# Side-chain recognition between a nanobody and a TonB C-terminal domain-containing protein

The target was a TonB C-terminal domain-containing protein from *Spirosoma*.

Target sequence: MLYHYSRLTFSQLYNSTMTPSQSNTGAINPVFPGGALALQRFVDQTKQPVSPPASETVFVEFVVNVDGSVSDYTVLKGAGMEADLEAVRIVSIMPEWTPGTIDGEPARFKFVLPIPFKD

Starting nanobody (VHH), numbered sequentially: QVQLQESGGGLEQPGGSLRLSCATSGVISNFVFLGWYRQAPGKQRELVATFIQRGQTMYADFVEGRFTISRDNAKNTVYLQMNGLRPEDTAVYYCHATLPDRGKITDTDYWGQGTQVTVSS

Co-folded model of the target and the binder:
Amino acid sequence: MLYHYSRLTFSQLYNSTMTPSQSNTGAINPVFPGGALALQRFVDQTKQPVSPPASETVFVEFVVNVDGSVSDYTVLKGAGMEADLEAVRIVSIMPEWTPGTIDGEPARFKFVLPIPFKD
Amino acid sequence: QVQLQESGGGLEQPGGSLRLSCATSGVISNFVFLGWYRQAPGKQRELVATFIQRGQTMYADFVEGRFTISRDNAKNTVYLQMNGLRPEDTAVYYCHATLPDRGKITDTDYWGQGTQVTVSS
């Protein structure tokens, strides 16, 4: 199954890792319950402190499946082991997304979510 | 509901090797984390190495390239190859698995009963 890189804007957490070379006419991106602000709030409320404190952002790639579930987690850019593990944990407990579609049919979408630990 | 059973611990000399095995029940391809923790006497349990679901691996800094985690999905088994053993590696080693539990604050963790590794001084 081919993956589609989404241009989802998570206002303050996303944008730096999107690949502009993938364009799909008729694609509708998956949506986190409550949209980008709810996603930002979910990350902020779920994130636990890490030790030693990380000063970087972890970039986690994952797939939103046709049933809205999230899987296939990969750390693309890490910030230390505890931060990386915490970032994966946050993604793994996400609620169901509204799945994305290509030409009206549900499809699997690949995303990269920046999760900052510098606060 | 997930059972984890470790084996392969024992007594070894410094510089020696051991291979730990953990047989798992259920469907391990869906684990968020699958790997190894250890707990030395009087110390907190600490991560040694783990797989993330898709096969990416992570190691604690103290491993320093001496240990290698591997798995056999057909046998539902994860391994820890331990080389260059040191007295400070003496601990009970626990197999650890995490399944997603969407809608809750944290994933569901599963632990084995542990296998003793002792490295003589």

All structures and effects on binding described here came from computation, and none was measured in an experiment.

## CDR2 and CDR3 along the target's loop, strand and helix

The first mutant, Q53G in CDR2, had a higher predicted affinity than the starting nanobody and became the best design so far. Q53 had hydrogen-bonded to the backbone of target D72 and rested against the next loop residue, Y73, which glycine only grazed. Nearby, binder Q56 gained contact with target T74, and binder M58 shifted from target V75 to M81. Removing the glutamine may have let the rest of CDR2 settle more favorably, outweighing the lost hydrogen bond.

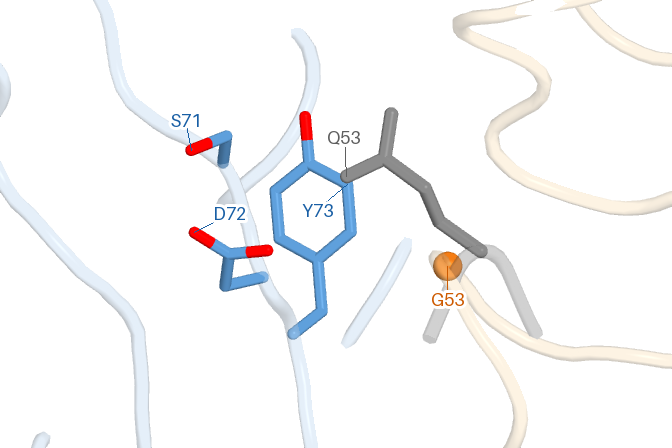
Q53G beside target S71, D72 and Y73, with the old side chain in gray, the new residue in orange and the target's residues in blue. Each close-up shows one of several predicted models, with close polar atoms joined by dashes; only those that persist from model to model count as bonds in the text.

Adding D107S in CDR3 was expected to enhance affinity, and this replacement was also carried forward. The aspartate had formed a hydrogen bond to S92 and lain against I93 on the target helix, whereas serine only brushed target R89 and I93. Binder I105 gained contact with target F42, while binder R54 and R102 drew away from target D72 and S69, respectively. The benefit may have come from the new hydrophobic contact, or from no longer having to strip water from a carboxylate.

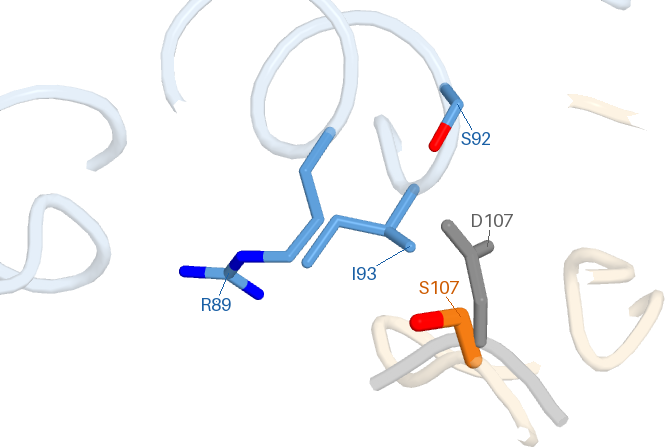
D107S with target R89, S92 and I93.

The mutant M58K+P100A+G103R was a better predicted binder and took over as the best design so far. In CDR2, M58 had lain against target M81, D84 and L85. Lysine kept the M81 contact, reached target V75 and formed a salt bridge with D84, suiting a site where nonpolar side chains adjoined an acid.

In CDR3, A100 sat against target S92, which proline had hardly reached, and position 103 made no lasting contact as either glycine or arginine. Binder I52 gained target L85, and binder R102 and I105 both gained target I93. The salt bridge was a plausible contributor, but no single replacement could be credited.

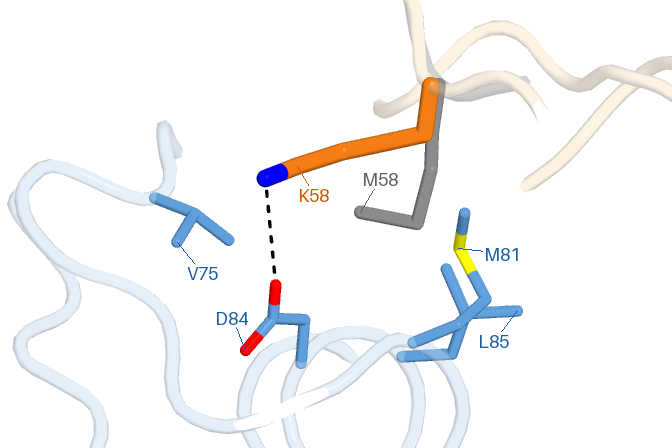
M58K with target V75, M81, D84 and L85.

With R54N in CDR2, predicted affinity was essentially unchanged, and the replacement was not kept. In the best design so far, R54 formed a salt bridge with target D72, a residue that the shorter, neutral asparagine scarcely touched. Ion pairs often repay little more than the cost of desolvating their charges, which may explain why this one was dispensable.

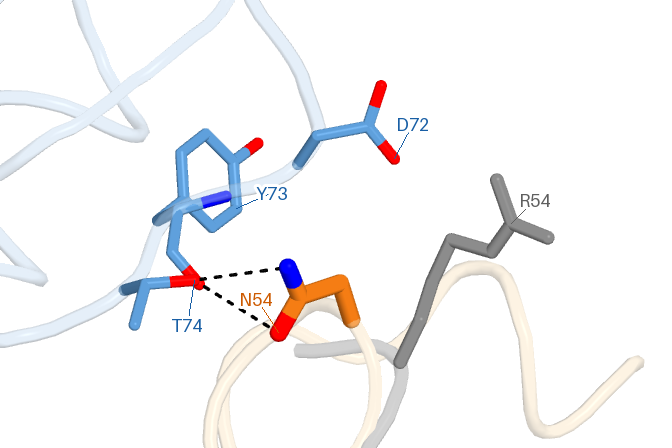
R54N with target D72, Y73 and T74.

Q56L+K58M+R102G gave a far lower predicted affinity and was discarded. Binder Q56 had lain along target strand residues T74 and V75 and hydrogen-bonded to the V75 backbone, but leucine retained only the T74 contact. Methionine at binder position 58 touched target M81 and L85, giving up V75 and the salt bridge with D84. Binder R102 had contacted target S69, I93 and M94, with a hydrogen bond to the M94 backbone, while glycine merely skimmed that region. Polar interactions thus vanished from both CDRs at once, and this mutant alone could not show which loss mattered.

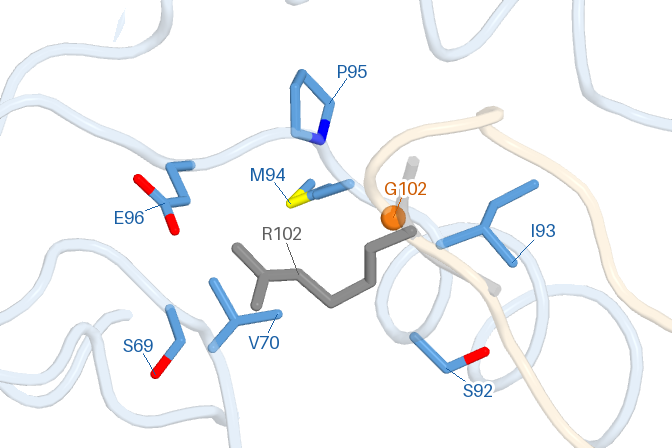
R102G, one of the combined replacements, with target S69, V70 and S92 through E96.

## Around target S92 and the helix face

A100L in CDR3 made a poorer predicted binder than the best design so far, so alanine stayed. Leucine lay against target I93 instead of S92. At the same time, binder R102 lost its contact with I93 and binder I105 lost target F42. The larger side chain appeared to have found room at its neighbors' expense.

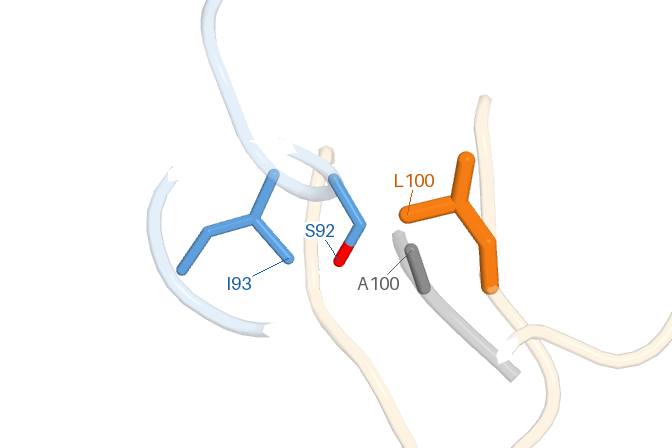
A100L with target S92 and I93.

At the same position, A100H was expected to reduce affinity and was set aside. Histidine touched target I93 as well as S92 and hydrogen-bonded to the S92 backbone, while binder R102 acquired salt bridges with target D67 and E96. As with leucine, however, R102 left target I93 and binder I105 left target F42. That chemically different side chains caused the same losses suggested a limit on size at position 100, which extra polar contacts did not overcome.

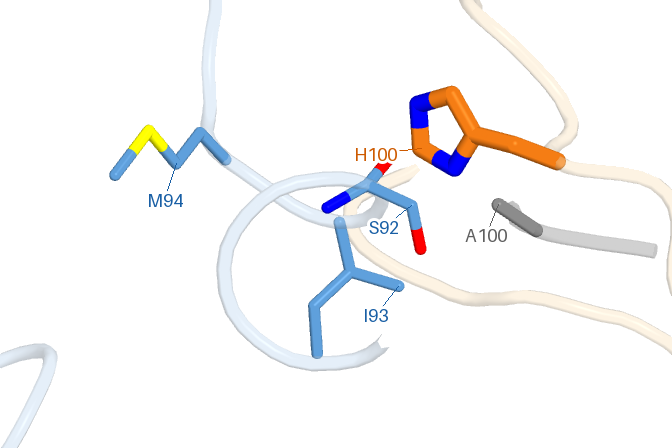
A100H with target S92, I93 and M94.

For I52P+Y59T+R102T, predicted affinity was much lower, and none of the replacements was retained. Binder I52 had covered L85 and V88 on the target helix, whereas proline made only glancing contact with V88. Binder position 59 hardly touched target M81 before or after. Binder T102 still met target I93 and M94 but lacked arginine's backbone hydrogen bond and its contact with target S69.

Binder Q56, although unchanged, also lost its packing against target T74 and V75. Proline restricts the backbone and has no amide hydrogen to donate, so it may have distorted CDR2, though its effect was not isolated.

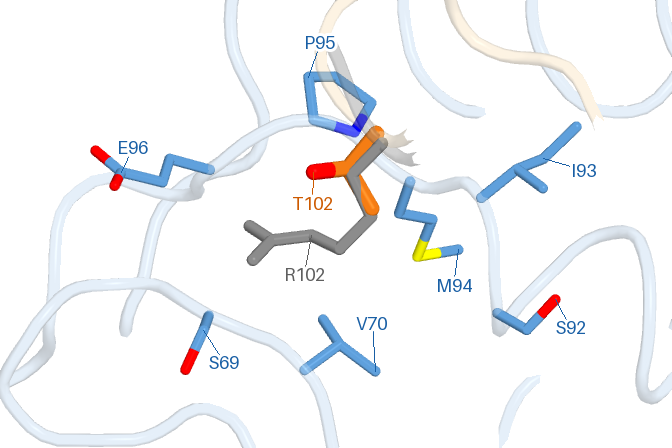
R102T with target S69, V70 and S92 through E96.

The CDR1 mutant F33W was a far poorer predicted binder and was dropped. Phenylalanine had fitted against L85, V88 and R89, neighbors on one face of the target helix. Tryptophan kept L85 and R89 but lost V88, and a new contact between binder framework residue L47 and target L85 did not compensate. So large a penalty for exchanging aromatic residues suggested a site selective for shape, where the bigger indole ring could not seat as the phenyl ring had.

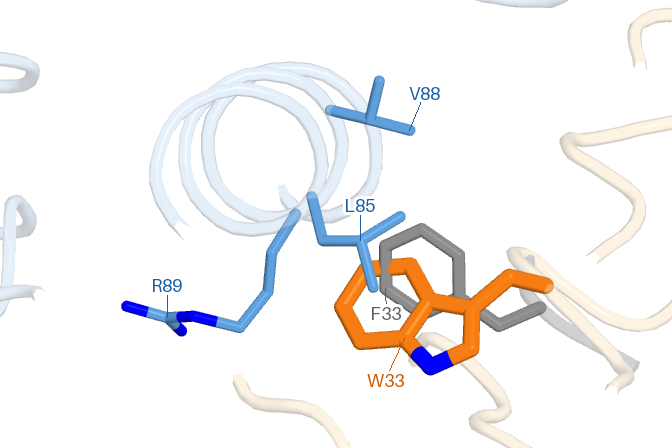
F33W with target L85, V88 and R89.

## The target's loops and the adjoining helix

On its own, R102G left predicted affinity about the same, and the best design so far kept its arginine. Glycine gave up the hydrogen bond to the backbone of target M94 and the close contacts with target S69, I93 and M94, leaving only faint contact from I93 to P95. These interactions evidently brought little net benefit, perhaps because immobilizing a long side chain costs entropy. By inference, the large penalty of Q56L+K58M+R102G arose mainly at position 56, position 58 or both.

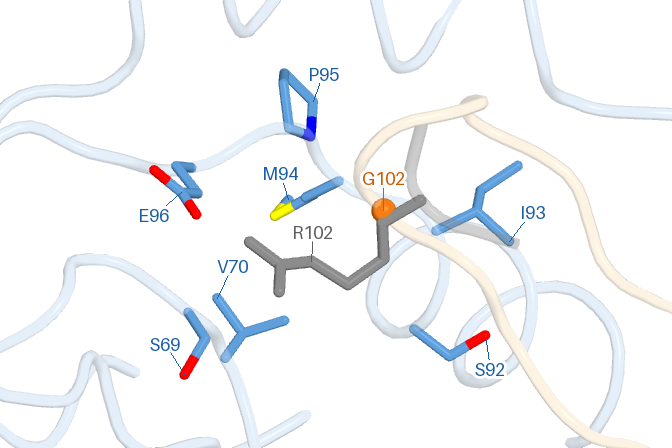
R102G as a single replacement, with target S69, V70 and S92 through E96.

R54H was neither a better nor a poorer predicted binder and was not adopted. Histidine exchanged the salt bridge to target D72 for a hydrogen bond, and binder R102 gained a hydrogen bond to the backbone of target V70. Since arginine, asparagine and histidine fared alike at position 54, the way it engaged D72 seemed to matter little.

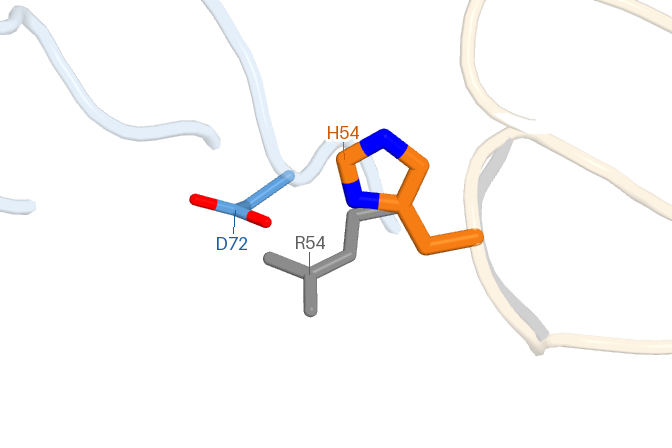
R54H with target D72.

Predicted affinity was lower with S107P in CDR3, so serine remained. Proline pressed against target R89 and I93, which serine had only brushed, and binder I52 gained target Y73. Yet binder R102 lost target I93 and binder I105 lost target F42, just as with the larger residues at position 100. The rigid ring may have improved the local fit while forcing CDR3 into a less favorable shape.

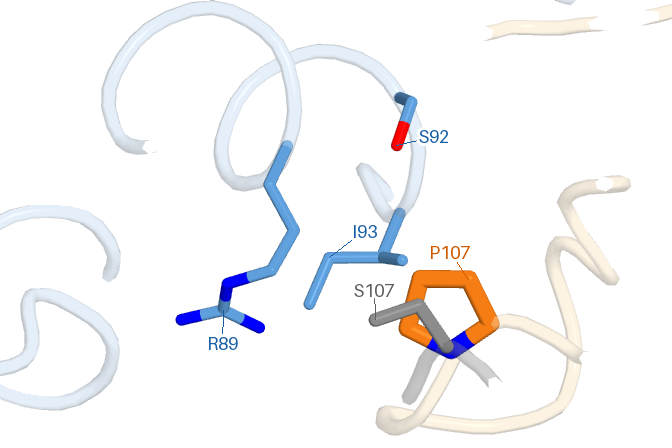
S107P with target R89, S92 and I93.

G53F in CDR2 had no appreciable effect on predicted affinity, and glycine was retained. Where glycine had grazed target Y73, the phenyl ring spread over target S71, D72 and Y73, and binder Q56 gained a hydrogen bond to target T74. A large residue could therefore be accommodated, which argued against simple relief of crowding as the reason for the earlier gain from Q53G. The contacts did not explain why glutamine in particular had been less favorable.

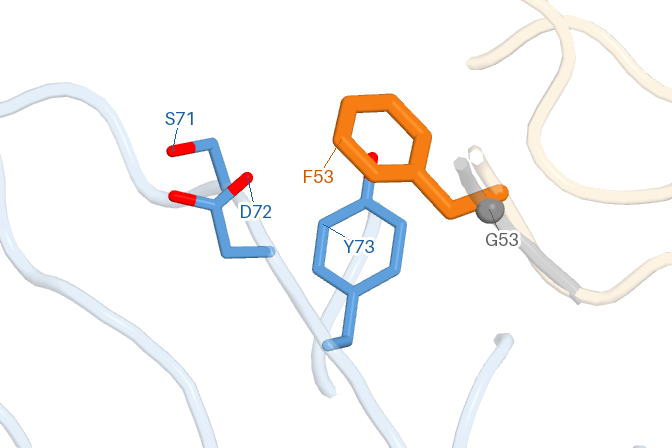
G53F with target S71, D72 and Y73.

The combination F33L+R54E+L99K was expected to reduce affinity and was not carried forward. Binder L33 held on to target L85 but no longer reached V88 or R89. Binder E54 lost the salt bridge with target D72, whose negative charge it now shared, and found no steady partner. Binder position 99 had no lasting target contact in either form, while binder I52 gained target Y73. Poorer coverage of the helix was a likely cause, since F33W had also lost V88, but charge repulsion or an indirect effect of L99K could not be excluded.

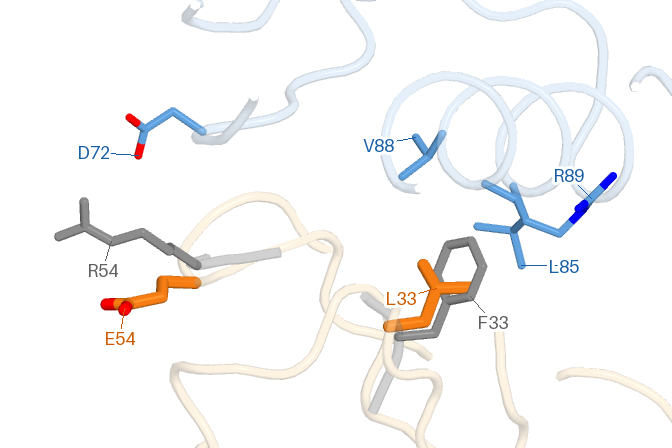
F33L and R54E with target D72, L85, V88 and R89.

## CDR3 beside target R89 and I93

S107V roughly matched the best design so far in predicted affinity and did not displace it. Valine leaned on target R89 more closely than serine had, with no contacts gained or lost elsewhere. The serine hydroxyl thus seemed unnecessary, as a compact nonpolar side chain served about equally well.

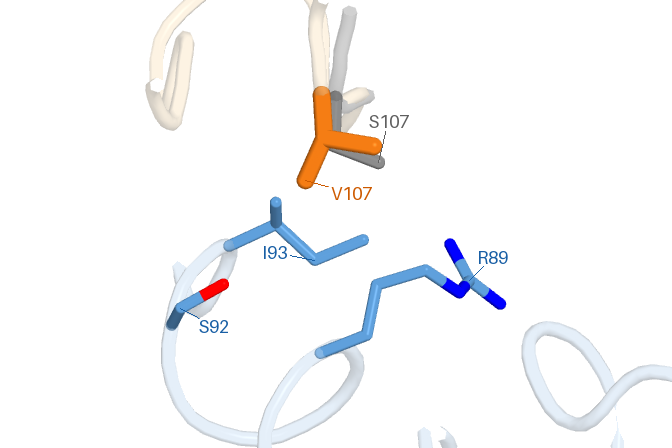
S107V with target R89, S92 and I93.

S107G produced a poorer predicted binder and was rejected. Little changed locally, as glycine still grazed target I93 and gave up only a faint contact with target R89. Once again, however, binder R102 parted from I93 and binder I105 from target F42. Glycine loosens a backbone and proline constrains it, yet both had this effect, suggesting that position 107 mainly supported the conformation of CDR3. Because R102 had proved dispensable, the loss at I105 was probably the more telling one.

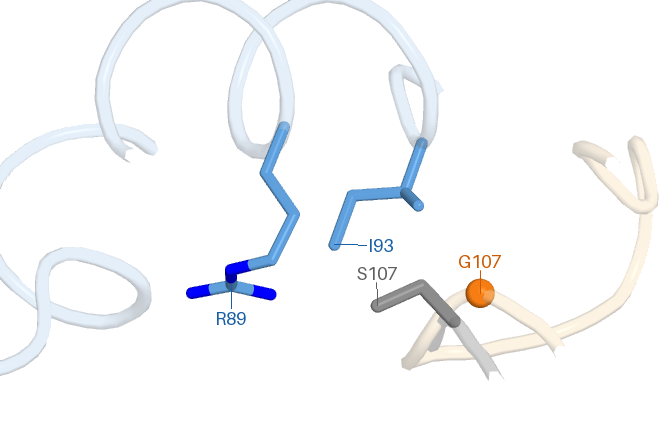
S107G with target R89 and I93.

At the neighboring position, T106K was expected to leave affinity about where it was, and threonine was kept. Both residues made only marginal contact with target I93. The added length and positive charge found no partner, consistent with a side chain that played little part in the interface.

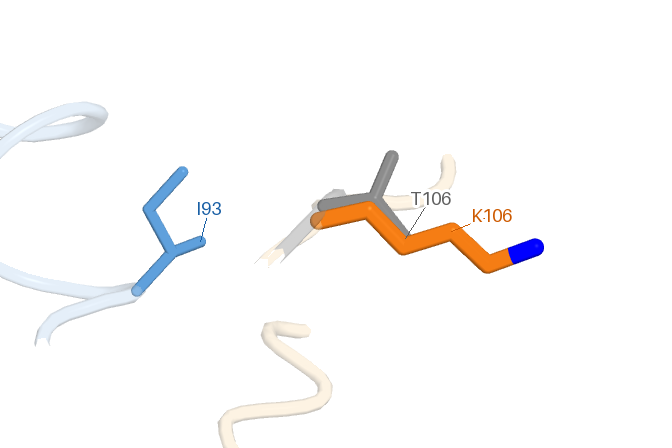
T106K with target I93.

## The assembled interface

The best design overall carried Q53G+M58K+P100A+G103R+D107S. Its predicted affinity was far higher than that of the starting nanobody, and its interface was modelled with confidence.

Final sequence: QVQLQESGGGLEQPGGSLRLSCATSGVISNFVFLGWYRQAPGKQRELVATFIGRGQTKYADFVEGRFTISRDNAKNTVYLQMNGLRPEDTAVYYCHATLADRRKITSTDYWGQGTQVTVSS

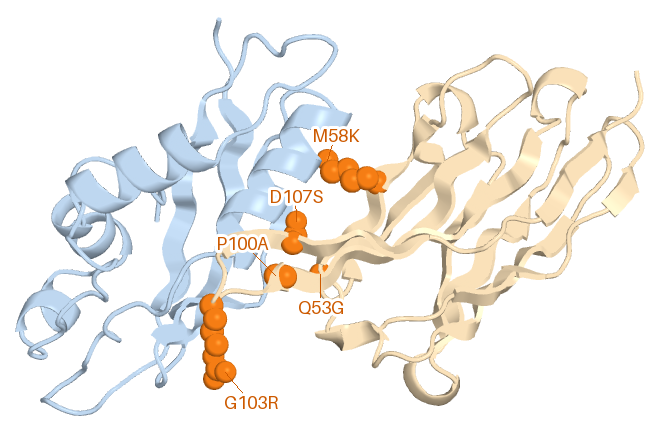
The whole final complex, with the target in pale blue, the binder in pale orange and the side chains that differ from the start as orange spheres.

The predictions favored a binder that covered the target helix with closely fitting nonpolar side chains. Phenylalanine at binder position 33 spanned target L85, V88 and R89, with binder I52 sharing L85 and V88. Binder V32 lay against target Y73 and S92, binder L47 against target M81, and binder I105 against target F42 and I93, although these positions were never varied. In CDR2, the favored pairing was a glutamine at 56 to hydrogen-bond with the backbone of target V75 and a lysine at 58 to meet target D84, though their separate contributions remained unresolved.

In CDR3, the predictions favored a side chain as small as alanine at 100 and a compact, uncharged serine or valine at 107. Binder position 53 accepted glycine or phenylalanine, and positions 54, 102 and 106 tolerated the single replacements tried. The choices to avoid were tryptophan at 33, bulk at 100, and glycine, proline or aspartate at 107, with leucine at 33 and proline at 52 suspect from combined mutants only. Added contacts did not raise predicted affinity when they came at the cost of the fit against target V88 or F42.